# Nanobody design against a Pseudomonadota cystatin domain-containing protein

The target is a cystatin domain-containing protein from Pseudomonadota.

Target sequence: MATQLAGGWTPFHDLDATDKSLFETVVGRLLGVHYTPLFVATQVVNGTNYSFLTKAVAVYPEAPTKIVKVYVYQPLKGDTHITAFEDVPPQHTTHTS

Starting nanobody, numbered sequentially along the chain: QVQLVESGGGLVQTGGSLRLSCAASGRTSSIKTMGWFRQAPGKEREFVSSIIWDLGPTFYANSVKGRFTISRDNAKNTVYLQMNSLKAEDTAVYYCAAGNSMTVLTEYGREADYWGQGTQVTVSS

Co-folded model of the target and the binder:
């Protein structure tokens, strides 16, 4: 499937080994906050957009746990990189990408 | 609706240090990210460093990693850039930038909602 067609986002699903490796390389190296990916959604564009539903805990005593989406773009050519963070409201609503 | 004012620039010798400040005023509750860019004469503006305000992650251009540190004031609305081990290639006008979303300011995402007027940093050999 070598395609650059824009598509919708997949539903959030479990990370496979490639997703875990990508997240660790791009997000896991950030300092000051410990990020644990919970689920991932993907979207085919000119490359792949990733949305990681992520637990974030700042590295200081009694830091609160936050849930955020971490957006990562993997281009066809070039470096995979973080593009944005998005707050997730504290609630039980469905997760969509 | 947000004004950014840089300060702390100046003339410094190679190997020296400077600390830049950027104070935000106005509707600052909308600010989600802040950062620093720089532009040397005849060159394009390039990314230096940024911070996601509430979450705290920081980002650095490869050319400044290990030498520059971005931080924020606990009193809010002020970001700092500590510049150590300065080199001639660090000579530039340094601009503060801020955004209303947590879109990461880096070499890949250089769109900001607000820009400061800039402060000159000159590193002499």
């Amino acid at each position: 499937m070598a395609t650059q067609l824009a598509g919708g986002w997949t539903p959030f699903h479990d990370l496979d080994a490639t997703d875990k490796s990508l997240f660790e390389t791009v997000v896991g190296r950030l300092l000051g906050v410990h990020y644990t990916p919970l689920f991932v959604a993907t979207q085919v564009v000119n490359g792949t957009n990733y949305s990681f539903l992520t637990k974030a805990v700042a590295v200081y005593p009694e830091a609160p746990t936050k849930i955020v989406k971490v957006y990562v773009y993997q281009p066809l050519k070039g470096d995979t990189h973080i593009t944005a963070f998005e707050d997730v409201p504290p609630q039980h609503t469905t997760h969509t990408s | 609706q947000v004004q950014l004012v840089e300060s702390g620039g100046g003339l410094v010798q190679t190997g020296g240090s400077l600390r830049l400040s950027c104070a935000a005023s106005g509707r600052t509750s909308s600010i989600k990210t802040m950062g620093w860019f720089r532009q040397a004469p005849g060159k394009e503006r390039e990314f230096v460093s940024s911070i996601i305000w509430d979450l705290g992650p920081t980002f650095y251009a490869n050319s400044v990693k290990g030498r520059f540190t971005i931080s924020r004031d606990n009193a809010k609305n002020t970001v700092y850039l500590q510049m150590n081990s300065l080199k001639a290639e660090d000579t530039a006008v340094y601009y503060c930038a801020a955004g209303n979303s947590m879109t990461v300011l880096t070499e890949y995402g250089r769109e900001a909602d607000y820009w400061g007027q800039g402060t000159q940093v000159t590193v002499s050999s």

All structures and binding outcomes here are computed predictions, not laboratory measurements.

## Design 1: p.Pro57Lys + p.Thr103Asp

The binder mutations p.Pro57Lys + p.Thr103Asp are predicted to be deleterious, so the starting nanobody remains the working design. Binder Pro57, in CDR2, originally rests against target Phe85, while Thr103, in CDR3, grazes target Thr83 and Ala84. With both positions charged, the nanobody cannot be placed reliably, and either mutation could be responsible.

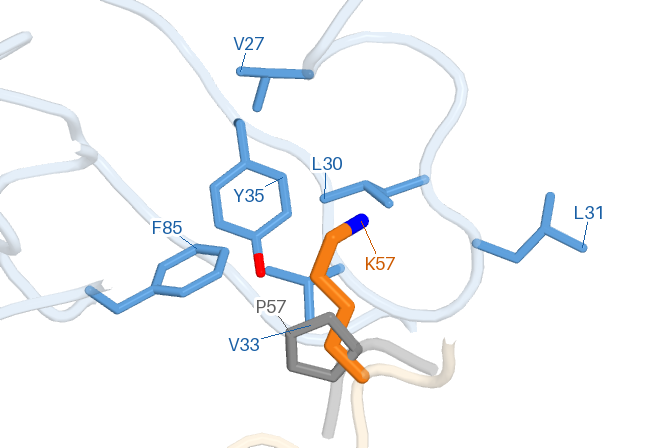
p.Pro57Lys laid onto the earlier pose, with the old side chain gray, the new one orange and target residues, including Leu30, Tyr35 and Phe85, blue. Here and below, any dashes link polar atoms that lie close in one sampled model; a bond that most other predictions lack is treated as absent in the text.

## Design 2: p.Asp54Tyr + p.Pro57Ser + p.Tyr108Glu

With p.Asp54Tyr + p.Pro57Ser + p.Tyr108Glu, the design ranks lower and is set aside. Binder Asp54 only brushes target Lys66, but binder Tyr108 hydrogen-bonds to target Asp79 and lies against His81. Glutamate would remove that ring and bring like charges together, a plausible cost alongside losing the proline. The mutant's placement is too uncertain to confirm this.

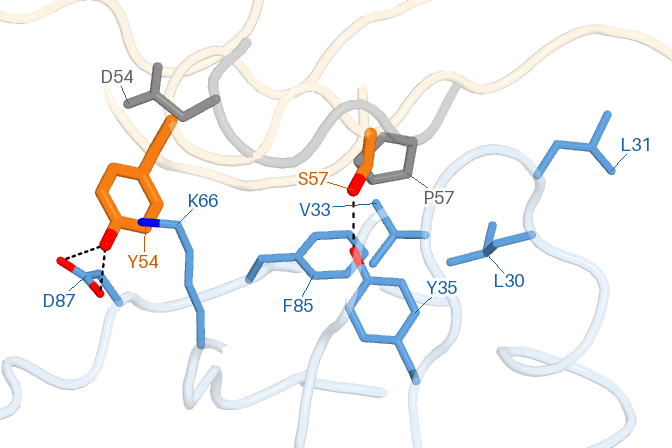
p.Pro57Ser + p.Asp54Tyr with target Tyr35, Lys66, Phe85 and Asp87.

## Design 3: p.Leu55Arg + p.Pro57Leu

The pair p.Leu55Arg + p.Pro57Leu is expected to hurt and is dropped. Binder Leu55 covers target Val68 and joins binder Pro57 against target Phe85. No dependable complex emerges after mutation. Arginine's charge may suit this hydrophobic patch poorly, though its effect is not isolated.

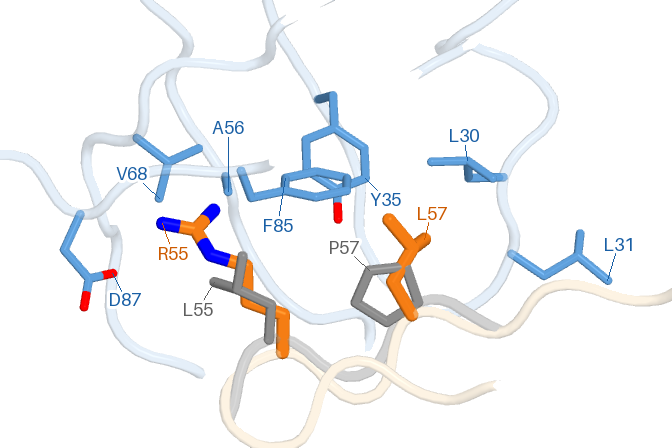
p.Leu55Arg + p.Pro57Leu laid onto the earlier pose, with target Tyr35, Val68 and Phe85.

## Design 4: p.Thr103Lys

On its own, p.Thr103Lys is predicted to be neutral, and the working design stays unchanged. Lysine skims target Thr83 and Ala84 much as threonine does, perhaps leaving its charged tip in water.

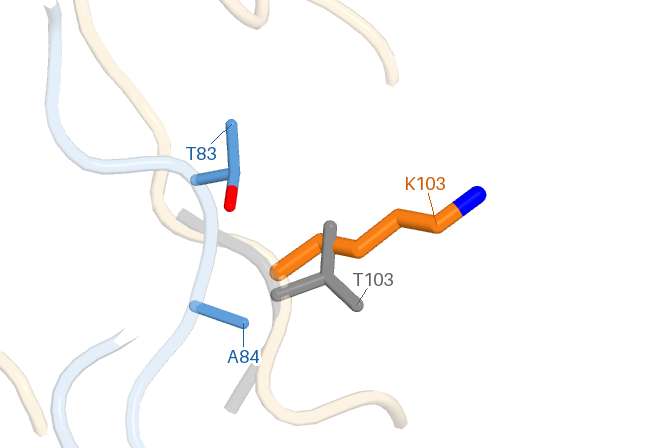
p.Thr103Lys beside target Thr83 and Ala84.

## Design 5: p.Phe59Ser

The p.Phe59Ser design ranks lower and is not kept. Binder Phe59, in CDR2, lies against target Leu30 and Phe85, whereas the serine variant has no well-defined placement. A small polar side chain probably cannot replace the ring's hydrophobic surface.

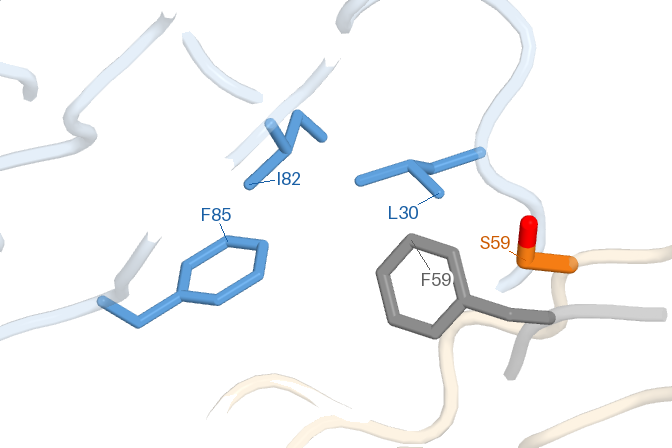
p.Phe59Ser with target Leu30, Ile82 and Phe85.

## Design 6: p.Pro57Asp + p.Arg110Gln + p.Glu111Lys

Together, p.Pro57Asp + p.Arg110Gln + p.Glu111Lys are predicted to be strongly beneficial, and this becomes the working design. Binder Asp57 retains proline's contact with target Phe85 and also meets target Tyr35, forming a hydrogen bond that proline's side chain cannot offer. Binder positions 110 and 111, in CDR3, make no persistent target contact before or after. The new bond is an appealing explanation, since a carboxylate pairs well with a tyrosine hydroxyl, but the credit belongs to the whole set.

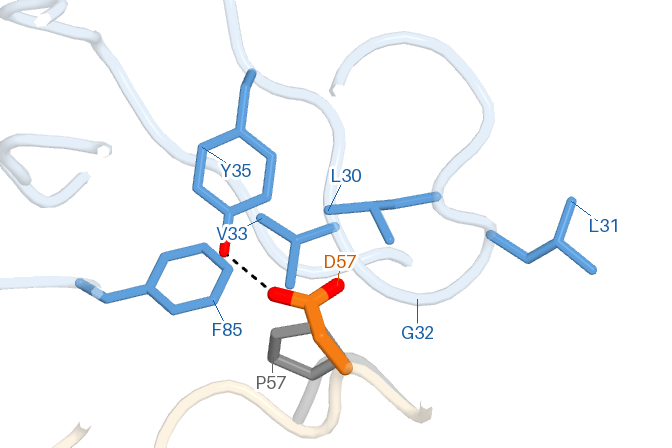
p.Pro57Asp with target Leu30, Val33, Tyr35 and Phe85.

## Design 7: p.Asp54Ser

Introducing p.Asp54Ser is expected to hurt badly, so aspartate stays. Binder Asp54 has no lasting target contact in the working design, yet serine leaves the complex poorly defined. The contacts do not explain this loss.

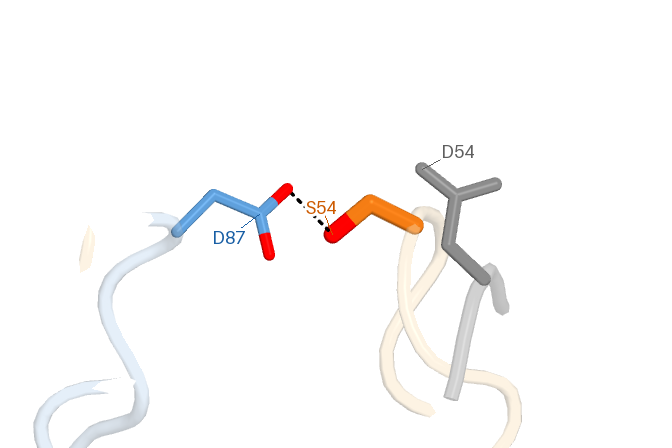
p.Asp54Ser with target Asp87.

## Design 8: p.Ser29Phe

The p.Ser29Phe design ranks about level with the working design and is not adopted. Neither side chain at this CDR1 position engages the target consistently. Elsewhere, binder Tyr108 loses its hydrogen bond to target Asp79, which suggests that this bond is dispensable.

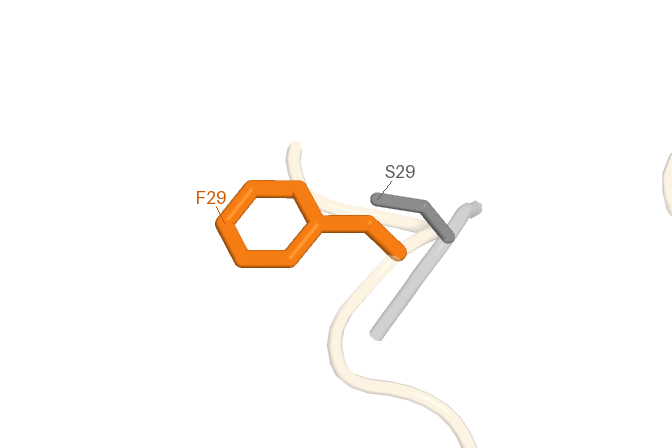
p.Ser29Phe, with no target residue near enough to draw.

## Design 9: p.Leu55Ala + p.Asp57Gln + p.Phe59Val

The combination p.Leu55Ala + p.Asp57Gln + p.Phe59Val is predicted to be strongly deleterious and is discarded. Beforehand, binder Leu55 and Phe59 together cover target Leu30, Val68, Ile82 and Phe85, while binder Asp57 bonds to target Tyr35. Afterwards, no reliable arrangement is found. Shrinking both hydrophobic side chains plausibly strips away packing, and glutamine's own effect cannot be separated.

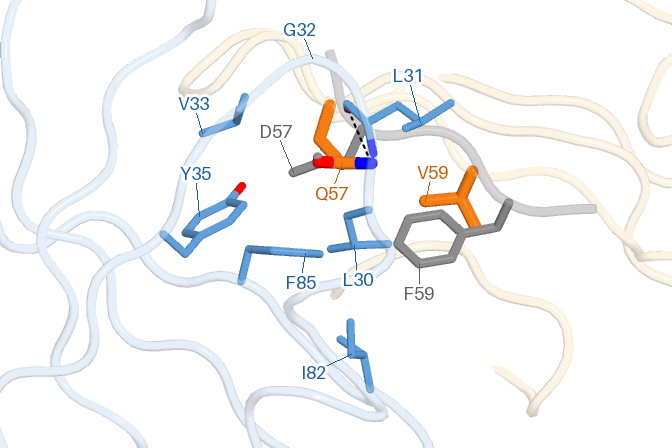
p.Asp57Gln + p.Phe59Val with target Leu30, Tyr35, Ile82 and Phe85.

## Design 10: p.Ile52Met + p.Asp57Ser

Carrying p.Ile52Met + p.Asp57Ser, the design ranks lower and goes no further. Binder Met52, in CDR2, touches target Phe85 as isoleucine does. Binder Ser57 preserves the hydrogen bond to target Tyr35 but gives up packing against Tyr35 and Phe85. In CDR3, Met102 loses contact with target Glu86 and Asp87, although binder Tyr108 gains packing against target Asp79. A hydrogen bond without the surrounding packing may be insufficient, but the new methionine could also contribute.

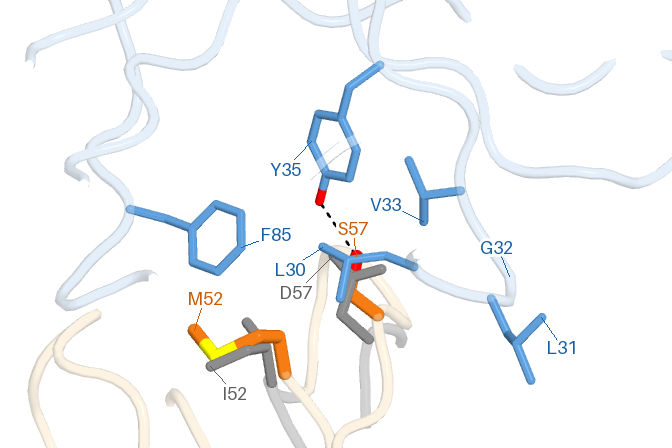
p.Asp57Ser + p.Ile52Met with target Leu30, Tyr35 and Phe85.

## Design 11: p.Ser101Thr

The mutation p.Ser101Thr is expected to help and joins the working design. Neither residue at this CDR3 position holds a stable target contact, so the contacts offer no explanation. Threonine's branched side chain might steady the loop, but that is conjecture.

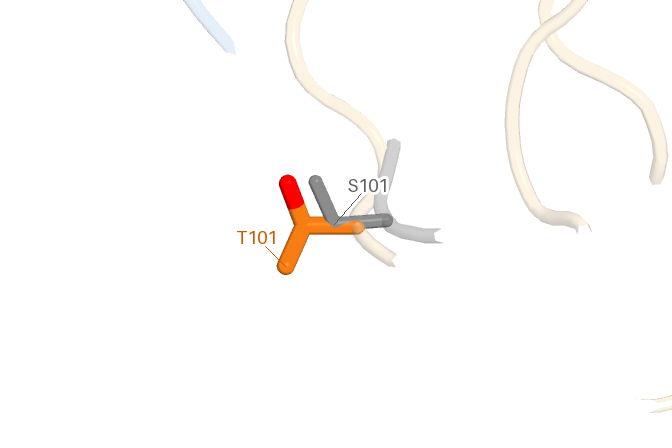
p.Ser101Thr, with no target residue within drawing range.

## Design 12: p.Thr103Leu

With p.Thr103Leu, the design ranks far lower, and threonine is retained. Its light touch on target Thr83 and Ala84 gives way to an uncertain binding mode. Size alone is an unlikely cause, because lysine is tolerated in the starting nanobody. Binder Met102 and Val104 form backbone hydrogen bonds with target Phe85 and Thr83, respectively, and a hydrophobic residue between them may favor a different loop shape.

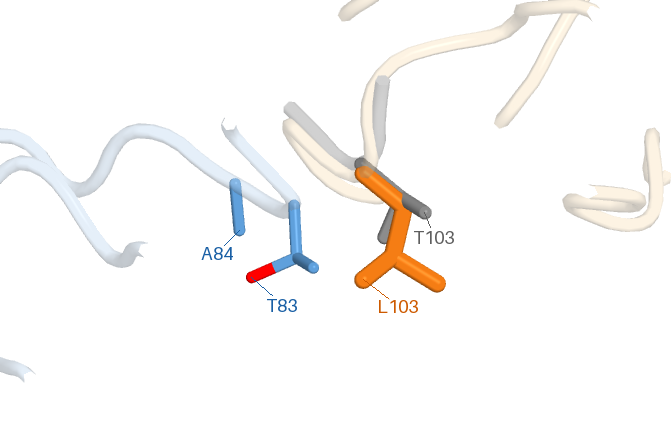
p.Thr103Leu beside target Thr83 and Ala84.

## Design 13: p.Ile52Lys

The single mutation p.Ile52Lys is predicted to be highly deleterious and is rejected. Binder Ile52 sits against target Phe85, and the lysine variant finds no convincing fit. Methionine preserves that contact in design 10, so the likely difficulty is burying a charge in a hydrophobic site.

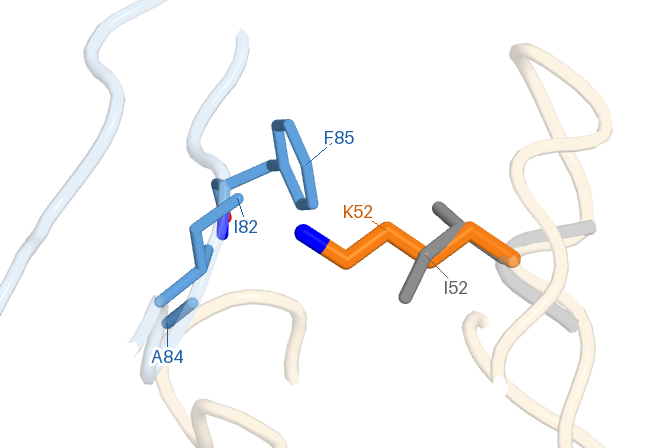
p.Ile52Lys laid onto the earlier pose, with target Ile82, Ala84 and Phe85.

## Design 14: p.Leu55Arg + p.Thr103Ile + p.Val104Leu

Combining p.Leu55Arg + p.Thr103Ile + p.Val104Leu is expected to hurt severely, and the working design stands. Binder Val104 normally nestles against target Ile82, Thr83 and Phe85, but the mutant's contacts cannot be assigned. Leucine might crowd that strand, arginine again brings charge toward target Val68 and Phe85, and binder position 103 again turns hydrophobic. Any of these could matter.

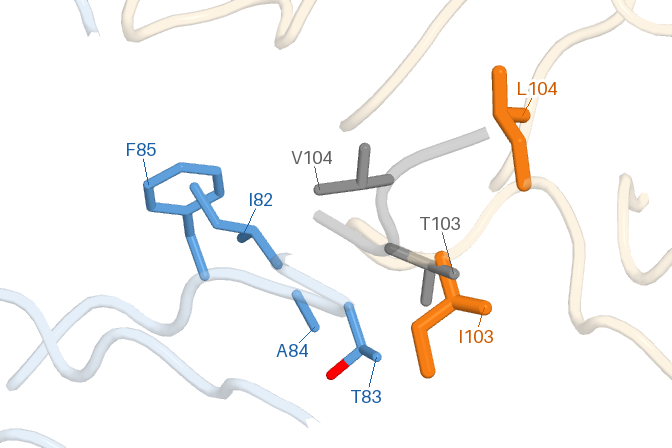
p.Val104Leu + p.Thr103Ile laid onto the earlier pose, with target Ile82, Thr83, Ala84 and Phe85.

## Design 15: p.Asp57Gln + p.Thr106Asp

The design with p.Asp57Gln + p.Thr106Asp ranks higher and becomes the working design. By this stage, binder Asp57 contacts only target Tyr35. Gln57 keeps that packing and hydrogen bond, reaches target Leu30 and Val33, and bonds to the backbone of target Leu31. Glutamine is longer and can both donate and accept hydrogen bonds, which may explain its wider reach.

Binder Asp106 lightly touches target Ile82, whereas threonine has no regular contact. Binder Asp54 also gains a backbone hydrogen bond to target Lys66, and binder Tyr108 settles against target Asp79. The contacts point toward glutamine, but neither mutation is tested alone.

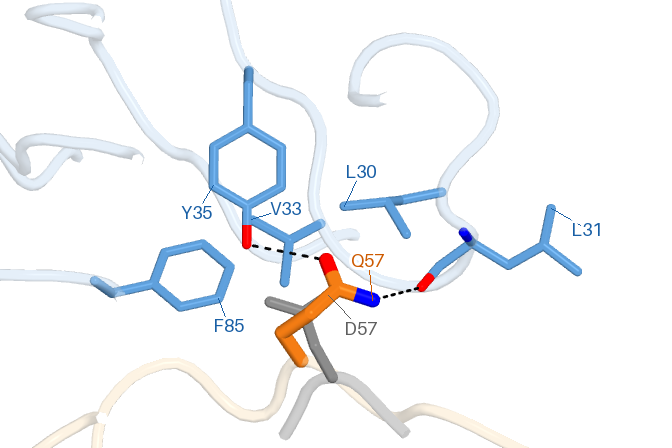
p.Asp57Gln with target Leu30, Leu31, Val33 and Tyr35.

## Design 16: p.Gln57Pro + p.Thr103Ile

The pair p.Gln57Pro + p.Thr103Ile ranks far lower and is not carried forward. Proline contacts target Leu30, Tyr35 and Phe85 but forfeits glutamine's hydrogen bonds, while isoleucine grazes target Thr83 and Ala84 as threonine does. Binder Asp54 loses its bond to target Lys66, and binder Tyr108 its packing against target Asp79. In exchange, binder Phe59 reaches target Ile82, and binder Asp54 escapes the like charge of target Asp87. The lost bonds may matter, but design 12 makes a hydrophobic residue at 103 suspect too.

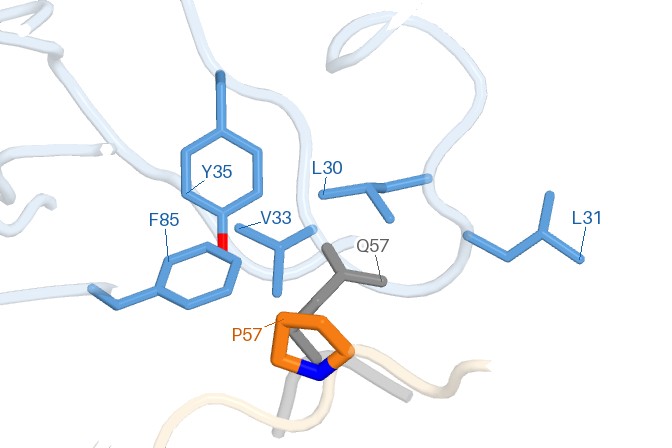
p.Gln57Pro with target Leu30, Leu31, Tyr35 and Phe85.

## Final design: p.Pro57Gln + p.Ser101Thr + p.Thr106Asp + p.Arg110Gln + p.Glu111Lys

Design 15, which builds on designs 6 and 11, is the best overall. It ranks far higher than the starting nanobody, and its interface is predicted with confidence.

Final sequence: QVQLVESGGGLVQTGGSLRLSCAASGRTSSIKTMGWFRQAPGKEREFVSSIIWDLGQTFYANSVKGRFTISRDNAKNTVYLQMNSLKAEDTAVYYCAAGNTMTVLDEYGQKADYWGQGTQVTVSS

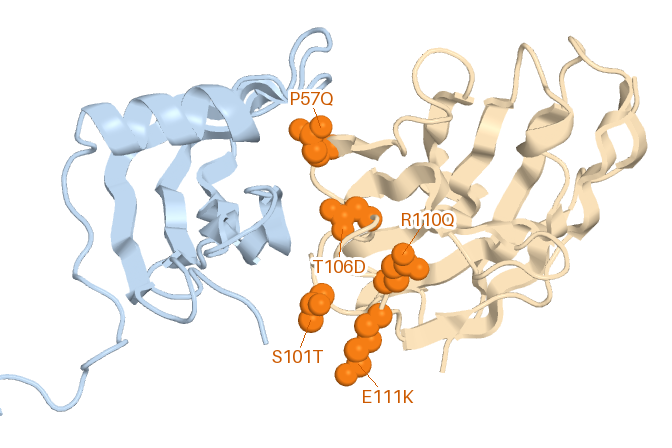
The whole final complex, with the target pale blue, the binder pale orange and side chains that differ from the start as orange spheres.

## What this target wants from a binder

The predictions favor hydrophobic side chains around target Phe85, supplied by binder Ile52, Leu55, Phe59, Met102 and Val104. The last two also pair their backbones with the target strand at Phe85 and Thr83. Binder Tyr108 extends the interface to target Asp79 and His81, although its hydrogen bond appears optional.

At binder position 57, the favored designs have a polar side chain that both packs against target Tyr35 and hydrogen-bonds to it, with glutamine also reaching the target loop at Leu30 and Leu31. Binder Asp54 and Thr101 are each preferred over serine, for reasons the contacts leave unclear.

The predictions argue against lysine at binder position 52, serine at 59 and leucine at 103. With less certainty, because they appear only in combinations, they also disfavor arginine or alanine at 55, valine at 59, isoleucine at 103, leucine at 104 and glutamate at 108.